# Side-chain replacements in a minibinder against uroporphyrin-III methyltransferase

The target was an alphaproteobacterial protein annotated as uroporphyrin-III methyltransferase, possibly a single domain of it.

Target sequence: MSASVCDIHLCRAHDIKAGVRPTGARLLVDRLWPRGISKTDLPLDAWLKDVAPSPALRIWYGHDPAKWAEFGTRYRAELRDNPGAVESALAWCRRGPASLIYAAKDRLHTHALVLRDHLAETLAKEYAQ

The site combined a helical surface with neighboring loops and contained both nonpolar and basic side chains. The binder, an 86-residue helical protein, faced it with helices 2 and 3.

Starting binder sequence: GLRARIPEVIDKLIEKLEEKLEEILDDPDFEDEADEAIDKAEKALMNYIQEQIGGGDISKYDAEIESVMQRSNDLLNKYWEIRKNQ

Predicted complex (target, then binder):
């Protein structure tokens, strides 16, 4: 019996500014620095901007929940086509708990959810070998 | 070509965005109104590019699209700081 090494959390940047302490490594997964957040408000272990959705995909999505299913499909395709960026995130997740930090206001429709699921699935396949 | 025209389009979008941010500076809903204004500016650039390329590959213009995103974010941070110090 072996313990799970896949312990990936999500934490909104503005909650950290308000005093929430994220679990494990603090990984910002937005392409741009969160609005209204100073560098001192958000101490990070890494800023993994290249794992975030492409500029065109983000703007096409436009925070529109009606597009969420298609956004997920397109973003997973981007992740598959960007293994270097994904590997950077995986390296942190293999070392211990990690929190994916995001700025989106809609906590139920953030790319960080899709990314978390993708990373967890990849690690699970690695673990099962 | 199109790539050469994009900077002028971005400049005009940023000018309109700044005018809007100044207009709403003291509004209690500043953050939400500013986010909406930025989303509109970013979408306007993307729509302009899509109209010019038709069915072409939008990803060839990711750098230009990211530029308006970064300039909009920088502008918001400027006005957020002004608002905070008032």
């Amino acid at each position: 019996m072996s313990a799970s090494v896949c312990d990936i959390h999500l934490c909104r940047a503005h909650d950290i500014k308000a005093g929430v302490r994220p679990t494990g490594a603090r990984l910002l997964v937005d392409r741009l620095w969160p609005r209204g957040i100073s560098k001192t408000d958000l101490p990070l272990d890494a800023w993994l901007k290249d794992v975030a959705p492409s500029p065109a995909l983000r703007i096409w999505y436009g925070h529109d929940p009606a597009k969420w299913a298609e956004f997920g499909t397109r973003y997973r395709a981007e992740l598959r086509d960007n293994p270097g960026a994904v590997e950077s995130a995986l390296a942190w997740c293999r070392r211990g708990p990690a929190s994916l930090i995001y700025a989106a206001k809609d906590r139920l429709h953030t790319h960080a959810l899709v990314l978390r699921d993708h990373l967890a699935e990849t690690l699970a396949k690695e673990y099962a070998q | 070509g199109l790539r050469a025209r994009i900077p002028e389009v971005i400049d005009k979008l940023i000018e309109k965005l700044e005018e809007k941010l100044e207009e709403i500076l003291d509004d209690p809903d500043f953050e939400d109104e500013a986010d909406e204004a930025i989303d509109k500016a970013e979408k306007a650039l993307m729509n302009y590019i899509q109209e010019q390329i038709g069915g072409g590959d939008i990803s060839k213009y990711d750098a230009e699209i990211e530029s308006v995103m970064q300039r909009s974010n920088d502008l918001l941070n400027k006005y957020w700081e002004i608002r905070k110090n008032q």

All structures were modeled, and every binding effect is a prediction rather than a measurement. Each mutant was compared with the parent sequence, meaning the best design at that point.

## 1. E42K and L76V

Binder Glu42 in helix 2 lay against target Ile59, and binder Leu76 in helix 3 against target Arg35. Replacing both greatly reduced predicted binding. The mutant could not be placed reliably on the target, so its contacts were unknown. Lysine may have been repelled by nearby target arginines, but the shortening at position 76 could also have contributed.

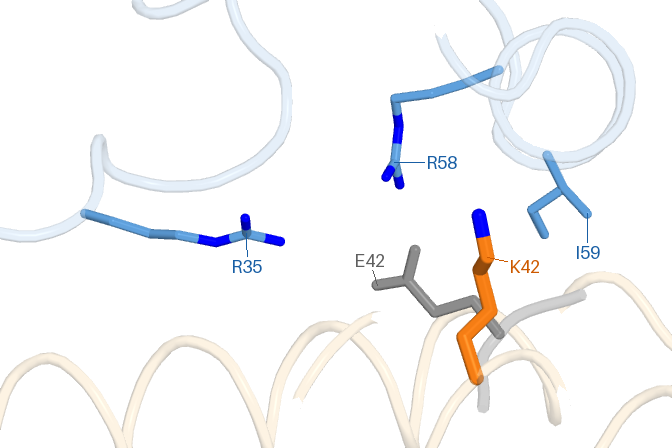
The E42K replacement near target Arg35, Arg58 and Ile59, with the old side chain gray, the new one orange and target residues blue. Dashes in these pictures mark polar contacts in a single prediction; the text follows the consensus of the predictions, so the two can differ.

## 2. I65M

Binder Ile65 in helix 3 touched target Pro55, Ala56 and Ile59. With methionine, predicted affinity increased greatly, and this mutant became the parent sequence. Met65 contacted target Ala56 and Ile59, while hydrogen bonds appeared from binder Asp39 to target His63 and from binder Asn77 to the backbone of target Gly36. A side chain without isoleucine's β-branch may have let the helices settle better.

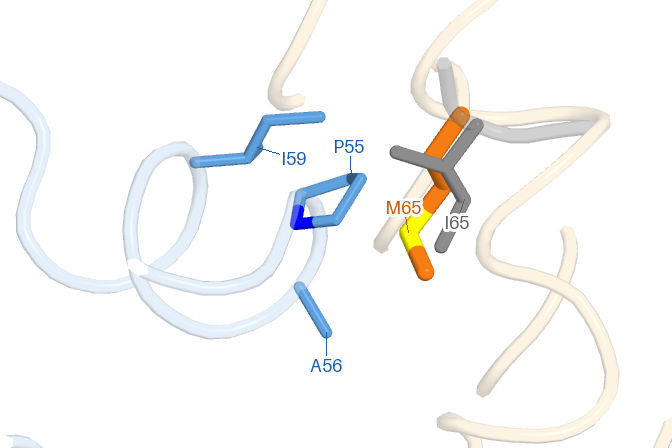
The I65M replacement beside target Pro55, Ala56 and Ile59.

## 3. E42V

In the parent sequence, binder Glu42 now formed a salt bridge with target Arg58 as well as touching Ile59. Valine reduced predicted binding. It retained the Ile59 contact but could not pair with the arginine, which suggested that the charge mattered. Hydrogen bonds elsewhere also shifted, with binder Asn73 moving from the backbone of target Trp33 to target Arg35.

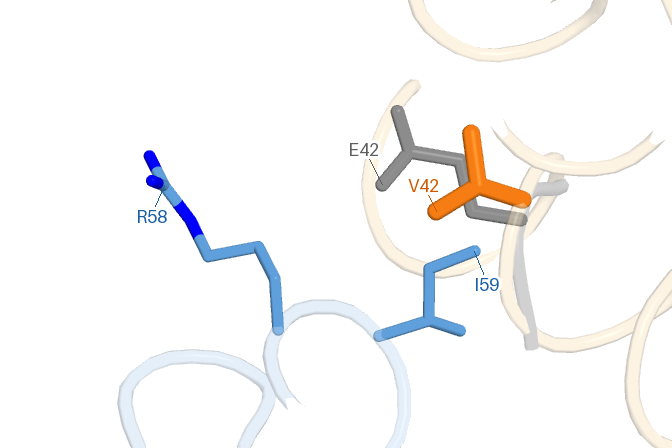
The E42V replacement with target Arg58 and Ile59.

## 4. D35T and D62W

Binder Asp35 in helix 2 formed salt bridges with target Arg35 and Lys105. Binder Asp62 in helix 3 touched target Pro55 and hydrogen-bonded to the Ala56 backbone. Predicted affinity decreased for the double mutant. Thr35 instead met target His63, and Trp62 rested on target Ser54 and Pro55. These contacts probably failed to compensate for the lost salt bridges and hydrogen bond, although the effects of the replacements could not be separated.

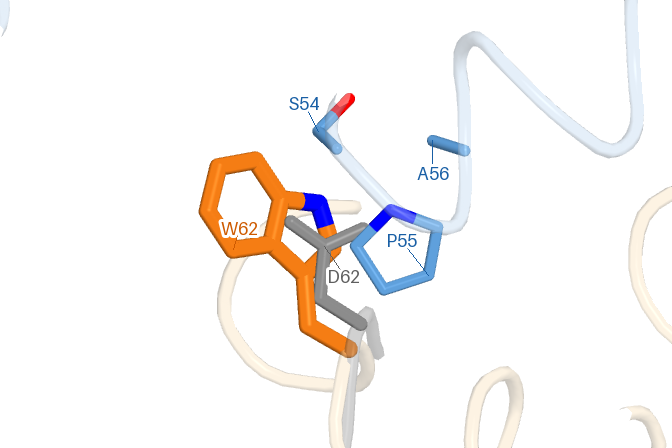
The D62W replacement near target Ser54, Pro55 and Ala56.

## 5. D62N and M65L

Binder Asp62 engaged target Pro55 and the Ala56 backbone, while Met65, one turn along, covered target Ala56 and Ile59. Predicted binding was improved, and both replacements were carried forward. Asn62 and Leu65 preserved these contacts, and binder Ile58 regained a contact with target Ala56. Binder Lys43 also ceased to lie near target Lys67, although the hydrogen bonds gained in mutant 2 disappeared. Better fit or less repulsion was plausible, but neither replacement could be credited alone.

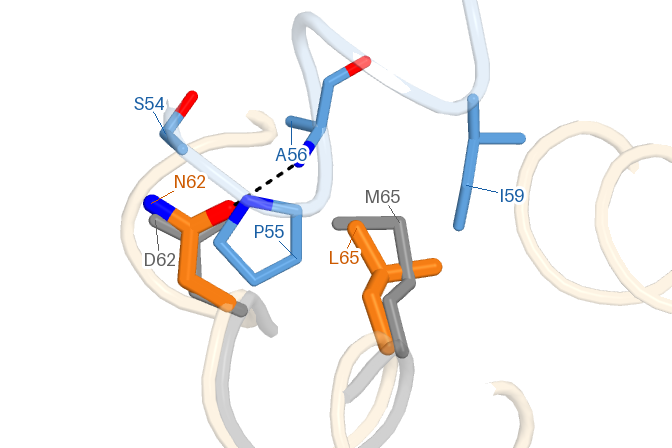
The M65L and D62N replacements with target Ser54, Pro55, Ala56 and Ile59.

## 6. D39N and E66L

Binder Asp39 in helix 2 only grazed target Gly62 and His63. Binder Glu66 in helix 3 lay against target Pro55 and Arg31, forming a salt bridge with the latter. Predicted binding was essentially unchanged, and the parent sequence was retained. Asn39 remained peripheral, and Leu66 touched the same residues as the glutamate. The salt bridge thus seemed dispensable, perhaps because nonpolar contact offset its loss.

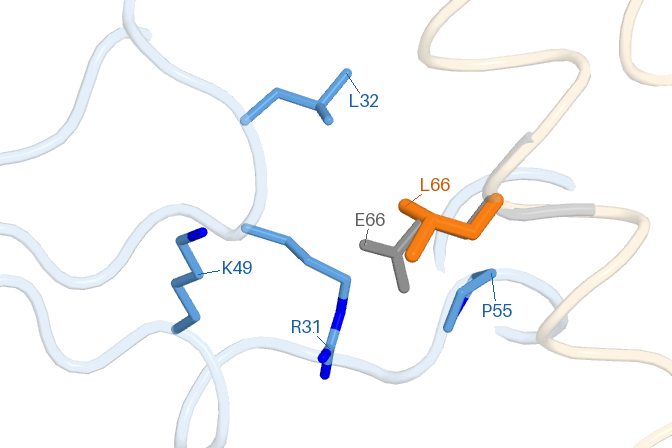
The E66L replacement among target Arg31, Leu32, Lys49 and Pro55.

## 7. I38V

Binder Ile38 in helix 2 rested on target Arg35. Shortening it left predicted affinity about the same, and the replacement was not kept. Val38 still reached the arginine, so the extra carbon of isoleucine apparently contributed little.

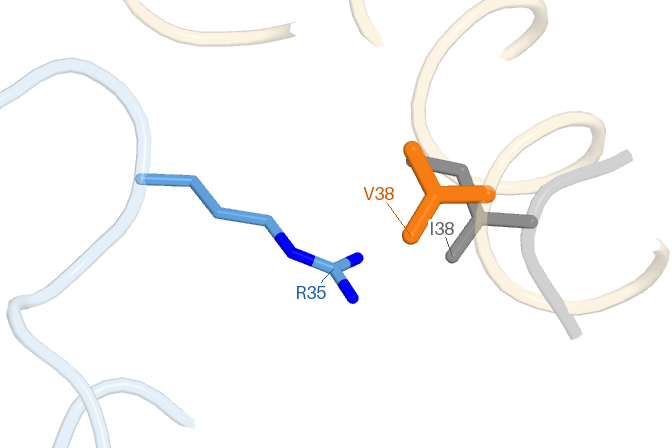
The I38V replacement next to target Arg35.

## 8. E42F and N62D

Binder Glu42 paired with target Arg58 and touched Ile59, while binder Asn62 engaged target Pro55 and the Ala56 backbone. Together, the replacements reduced predicted binding. Asp62 kept the contacts of asparagine, and Phe42 lay against target Arg58 and Ile59, with binder Asp39 taking over the salt bridge. A cost for removing the acid at position 42 would agree with mutant 3, but the reversion at position 62 may have shared responsibility.

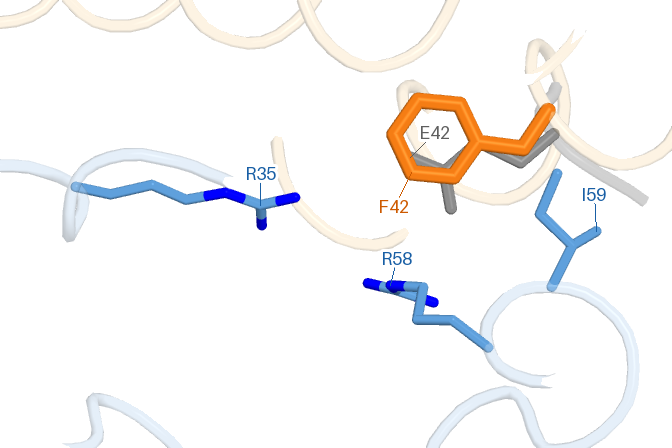
The E42F replacement with target Arg35, Arg58 and Ile59.

## 9. M46F and M69E

Binder Met46 in helix 2 touched target Ile59 and Trp60, and binder Met69 in helix 3 sat among target Leu32, Pro55, Arg58 and Ile59. No clear change in predicted binding followed, and neither replacement was adopted. Phe46 additionally reached target Ala56, while Glu69 kept the methionine's contacts and formed salt bridges with target Arg31 and Arg58. These may only have repaid the cost of partly burying a charge, or the replacements may have offset each other.

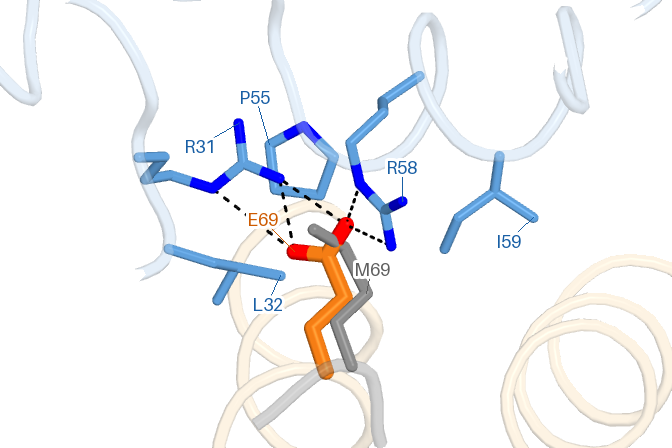
The M69E replacement among target Arg31, Leu32, Pro55, Arg58 and Ile59.

## 10. D35E

Binder Asp35 paired with target Arg35 and Lys105. Predicted affinity was similar with glutamate, so the parent sequence stood. Glu35 made the same salt bridges, probably because its long, flexible partners could accommodate an extra methylene group.

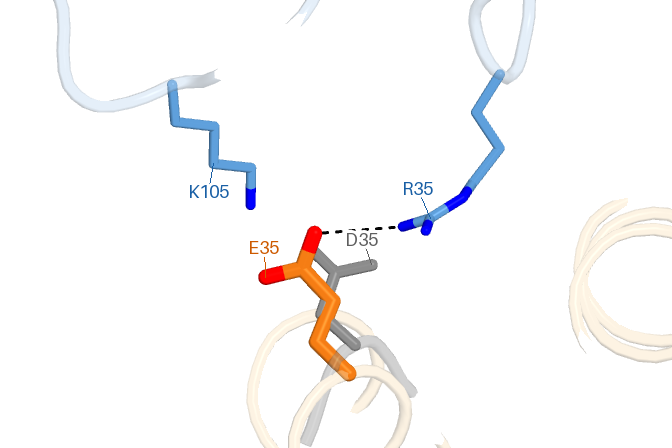
The D35E replacement with target Arg35 and Lys105.

## 11. M69R

Binder Met69 contacted target Leu32, Pro55, Arg58 and Ile59. On replacement with arginine, predicted affinity decreased sharply. Arg69 remained packed only against target Leu32 and brought its positive charge close to target Arg35 and Arg58. The salt bridge from binder Glu66 to target Arg31 also broke. Repulsion combined with lost nonpolar contact was the likely cause.

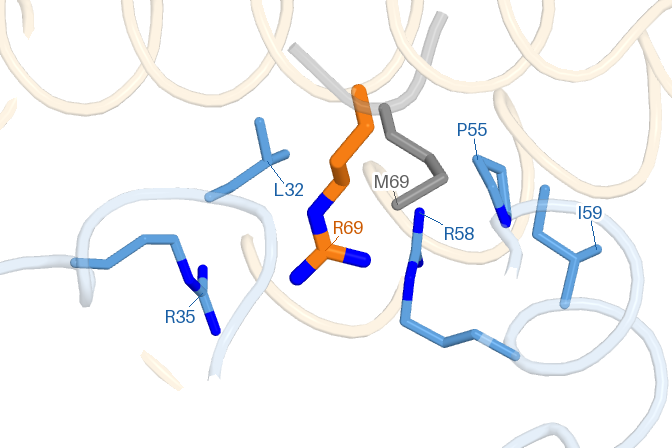
The M69R replacement among target Leu32, Arg35, Pro55, Arg58 and Ile59.

## 12. D32E and I38M

In helix 2, binder Asp32 formed a salt bridge with target Lys105, and binder Ile38 touched target Arg35. The mutant showed roughly unchanged predicted binding and was set aside. Glu32 had no persistent target contact, whereas Met38 stayed on the arginine. This suggested that the Asp32 salt bridge was minor and, consistent with mutant 7, that position 38 tolerated different nonpolar shapes.

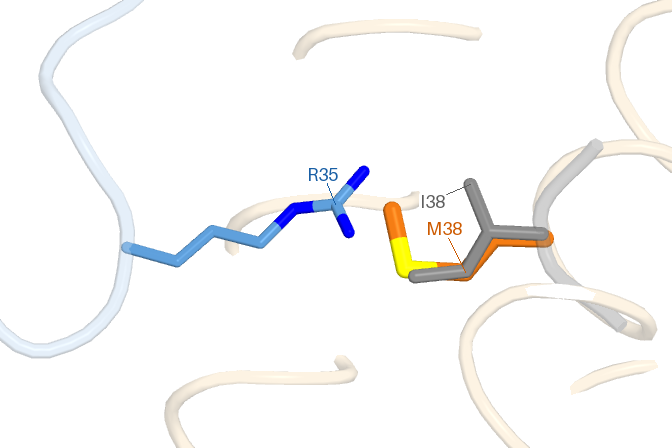
The I38M replacement beside target Arg35.

## 13. M46F and L76W

Binder Met46 lay against target Ile59 and Trp60, and binder Leu76 against target Arg35. Predicted affinity increased, and both replacements entered the parent sequence. Each ring kept the earlier contacts and extended them, Phe46 to target Ala56 and Trp76 to target Gly36. Binder Leu65 also reached target Pro55. Broader surface coverage probably helped, but the share of each ring was unresolved, since M46F had previously been tested only alongside M69E.

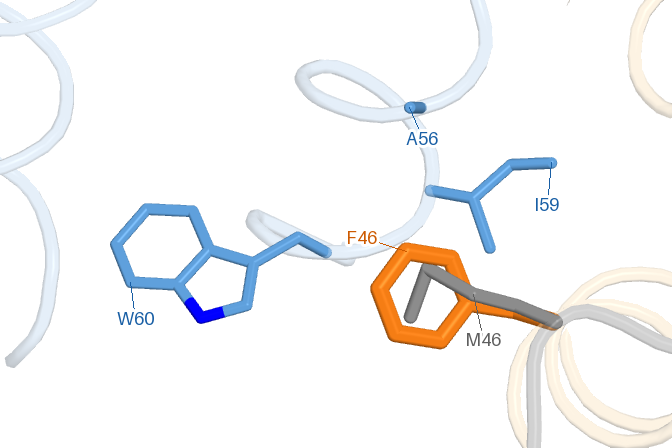
The M46F replacement with target Ala56, Ile59 and Trp60.

## 14. N62E

Binder Asn62 touched target Pro55 and hydrogen-bonded to the Ala56 backbone. Glutamate made little difference to predicted binding and was not retained. Glu62 preserved the backbone bond and added a hydrogen bond to target Ser54, but binder positions 62 and 65 lost contact with target Pro55, and binder Glu66 lost its salt bridge. Gains and losses may have balanced.

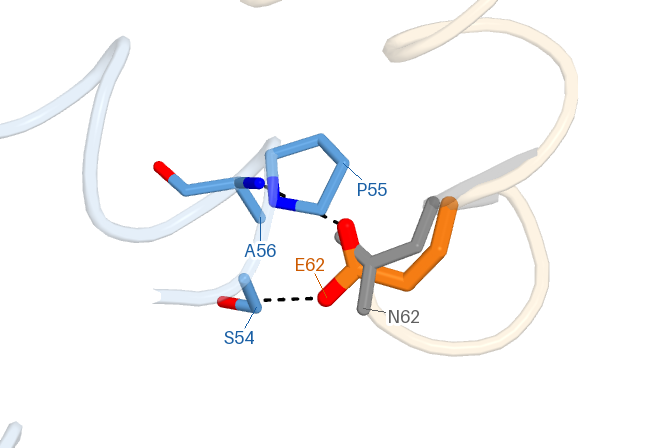
The N62E replacement near target Ser54, Pro55 and Ala56.

## 15. M69D and W76D

Binder Met69 spanned target Leu32, Pro55, Arg58 and Ile59, and binder Trp76 covered target Arg35 and Gly36. Predicted binding was reduced with aspartate at both positions. Asp69 touched target Leu32 and formed a salt bridge with Arg58 but no longer reached Pro55 or Ile59. Asp76 scarcely met target Arg35. Complementary charge on such short side chains apparently could not make up for the lost packing.

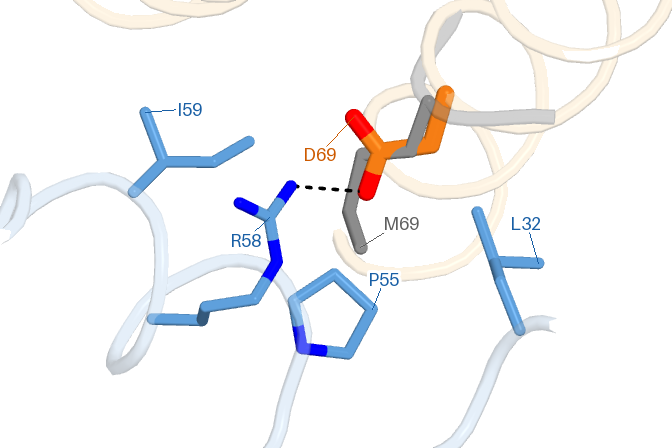
The M69D replacement among target Leu32, Pro55, Arg58 and Ile59.

## 16. S59M

Binder Ser59 in helix 3 made only glancing contact with target Ala56. Predicted affinity held about level with methionine, leaving the parent sequence in place. Met59 merely brushed target Ser54, Ala56 and Glu78, and was probably too peripheral for its added bulk to matter.

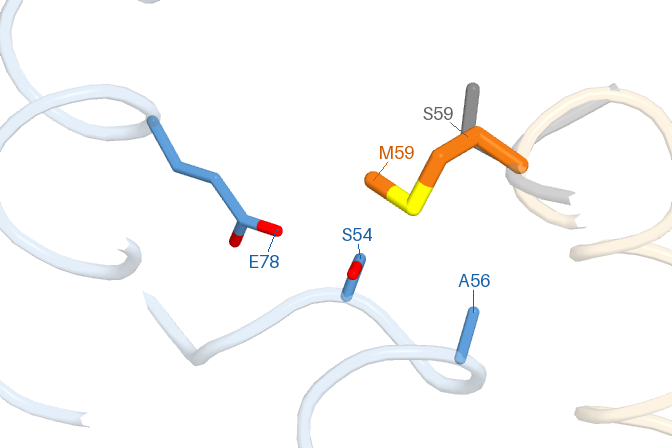
The S59M replacement with target Ser54, Ala56 and Glu78.

## 17. P7N and E33L

Neither binder Pro7 in helix 1 nor binder Glu33 in helix 2 had a lasting contact with the target. Predicted binding was effectively unchanged, and the replacements were not kept. Asn7 and Leu33 likewise stayed off the interface, which probably explained the result.

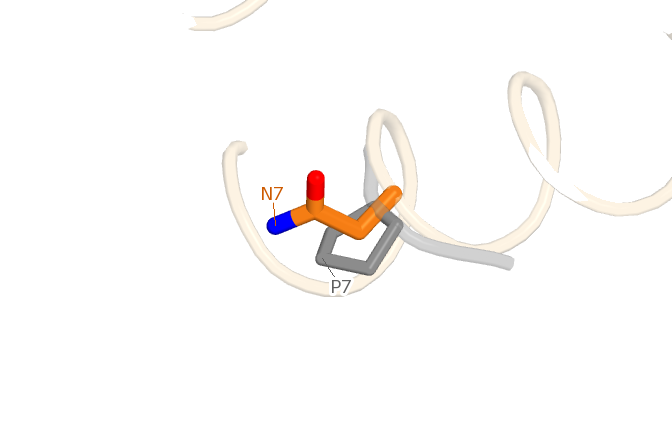
The P7N replacement, with no target residue close enough to be drawn.

## The final design and what the predictions favored

Mutant 13 was the best design overall. It differed from the start by M46F, D62N, I65L and L76W, its predicted binding was greatly improved, and its interface was modeled with confidence.

Final binder sequence: GLRARIPEVIDKLIEKLEEKLEEILDDPDFEDEADEAIDKAEKALFNYIQEQIGGGDISKYNAELESVMQRSNDLWNKYWEIRKNQ

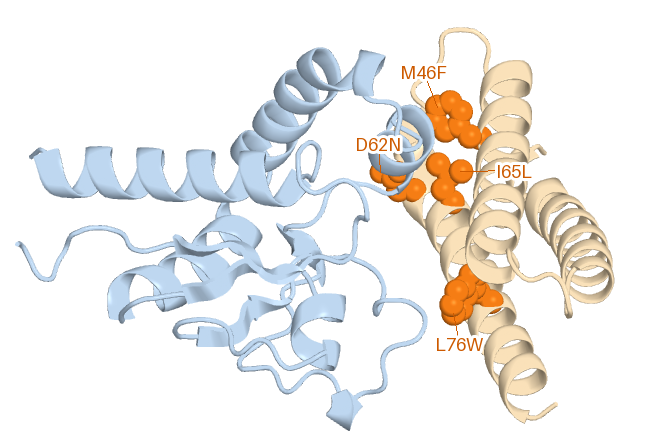
The whole final complex, with the target pale blue, the binder pale orange and side chains that differ from the start as orange spheres.

The predictions favored a nonpolar center, formed by binder positions 46, 65 and 69, over target Leu32, Pro55, Ala56, Ile59 and Trp60. Methionine was preferred to isoleucine at 65, and leucine served well alongside Asn62. Position 69 suited a long side chain such as methionine, with glutamate tolerated alongside Phe46. Aromatic residues at 46 and 76 were favored as a pair, the latter covering the target loop at Arg35 and Gly36.

Around this center, the models favored acids at binder position 35, facing target Arg35 and Lys105, and at 42, near target Arg58, although that salt bridge was not evident in every model, including the final one. Binder position 62 suited a polar side chain able to bond to the target Ala56 backbone. Binder Asn73 and Asn77 bonded to the target loop backbone but were never varied, while positions 32, 38, 39, 59 and 66 tolerated the replacements tried.

The predictions argued against positive charge near the target's arginines, most clearly at binder position 69, and against removing the acid at 42. On the less direct evidence of double mutants, they also disfavored losing the acid at 35, a bulky ring at 62, and short side chains at 69 and 76.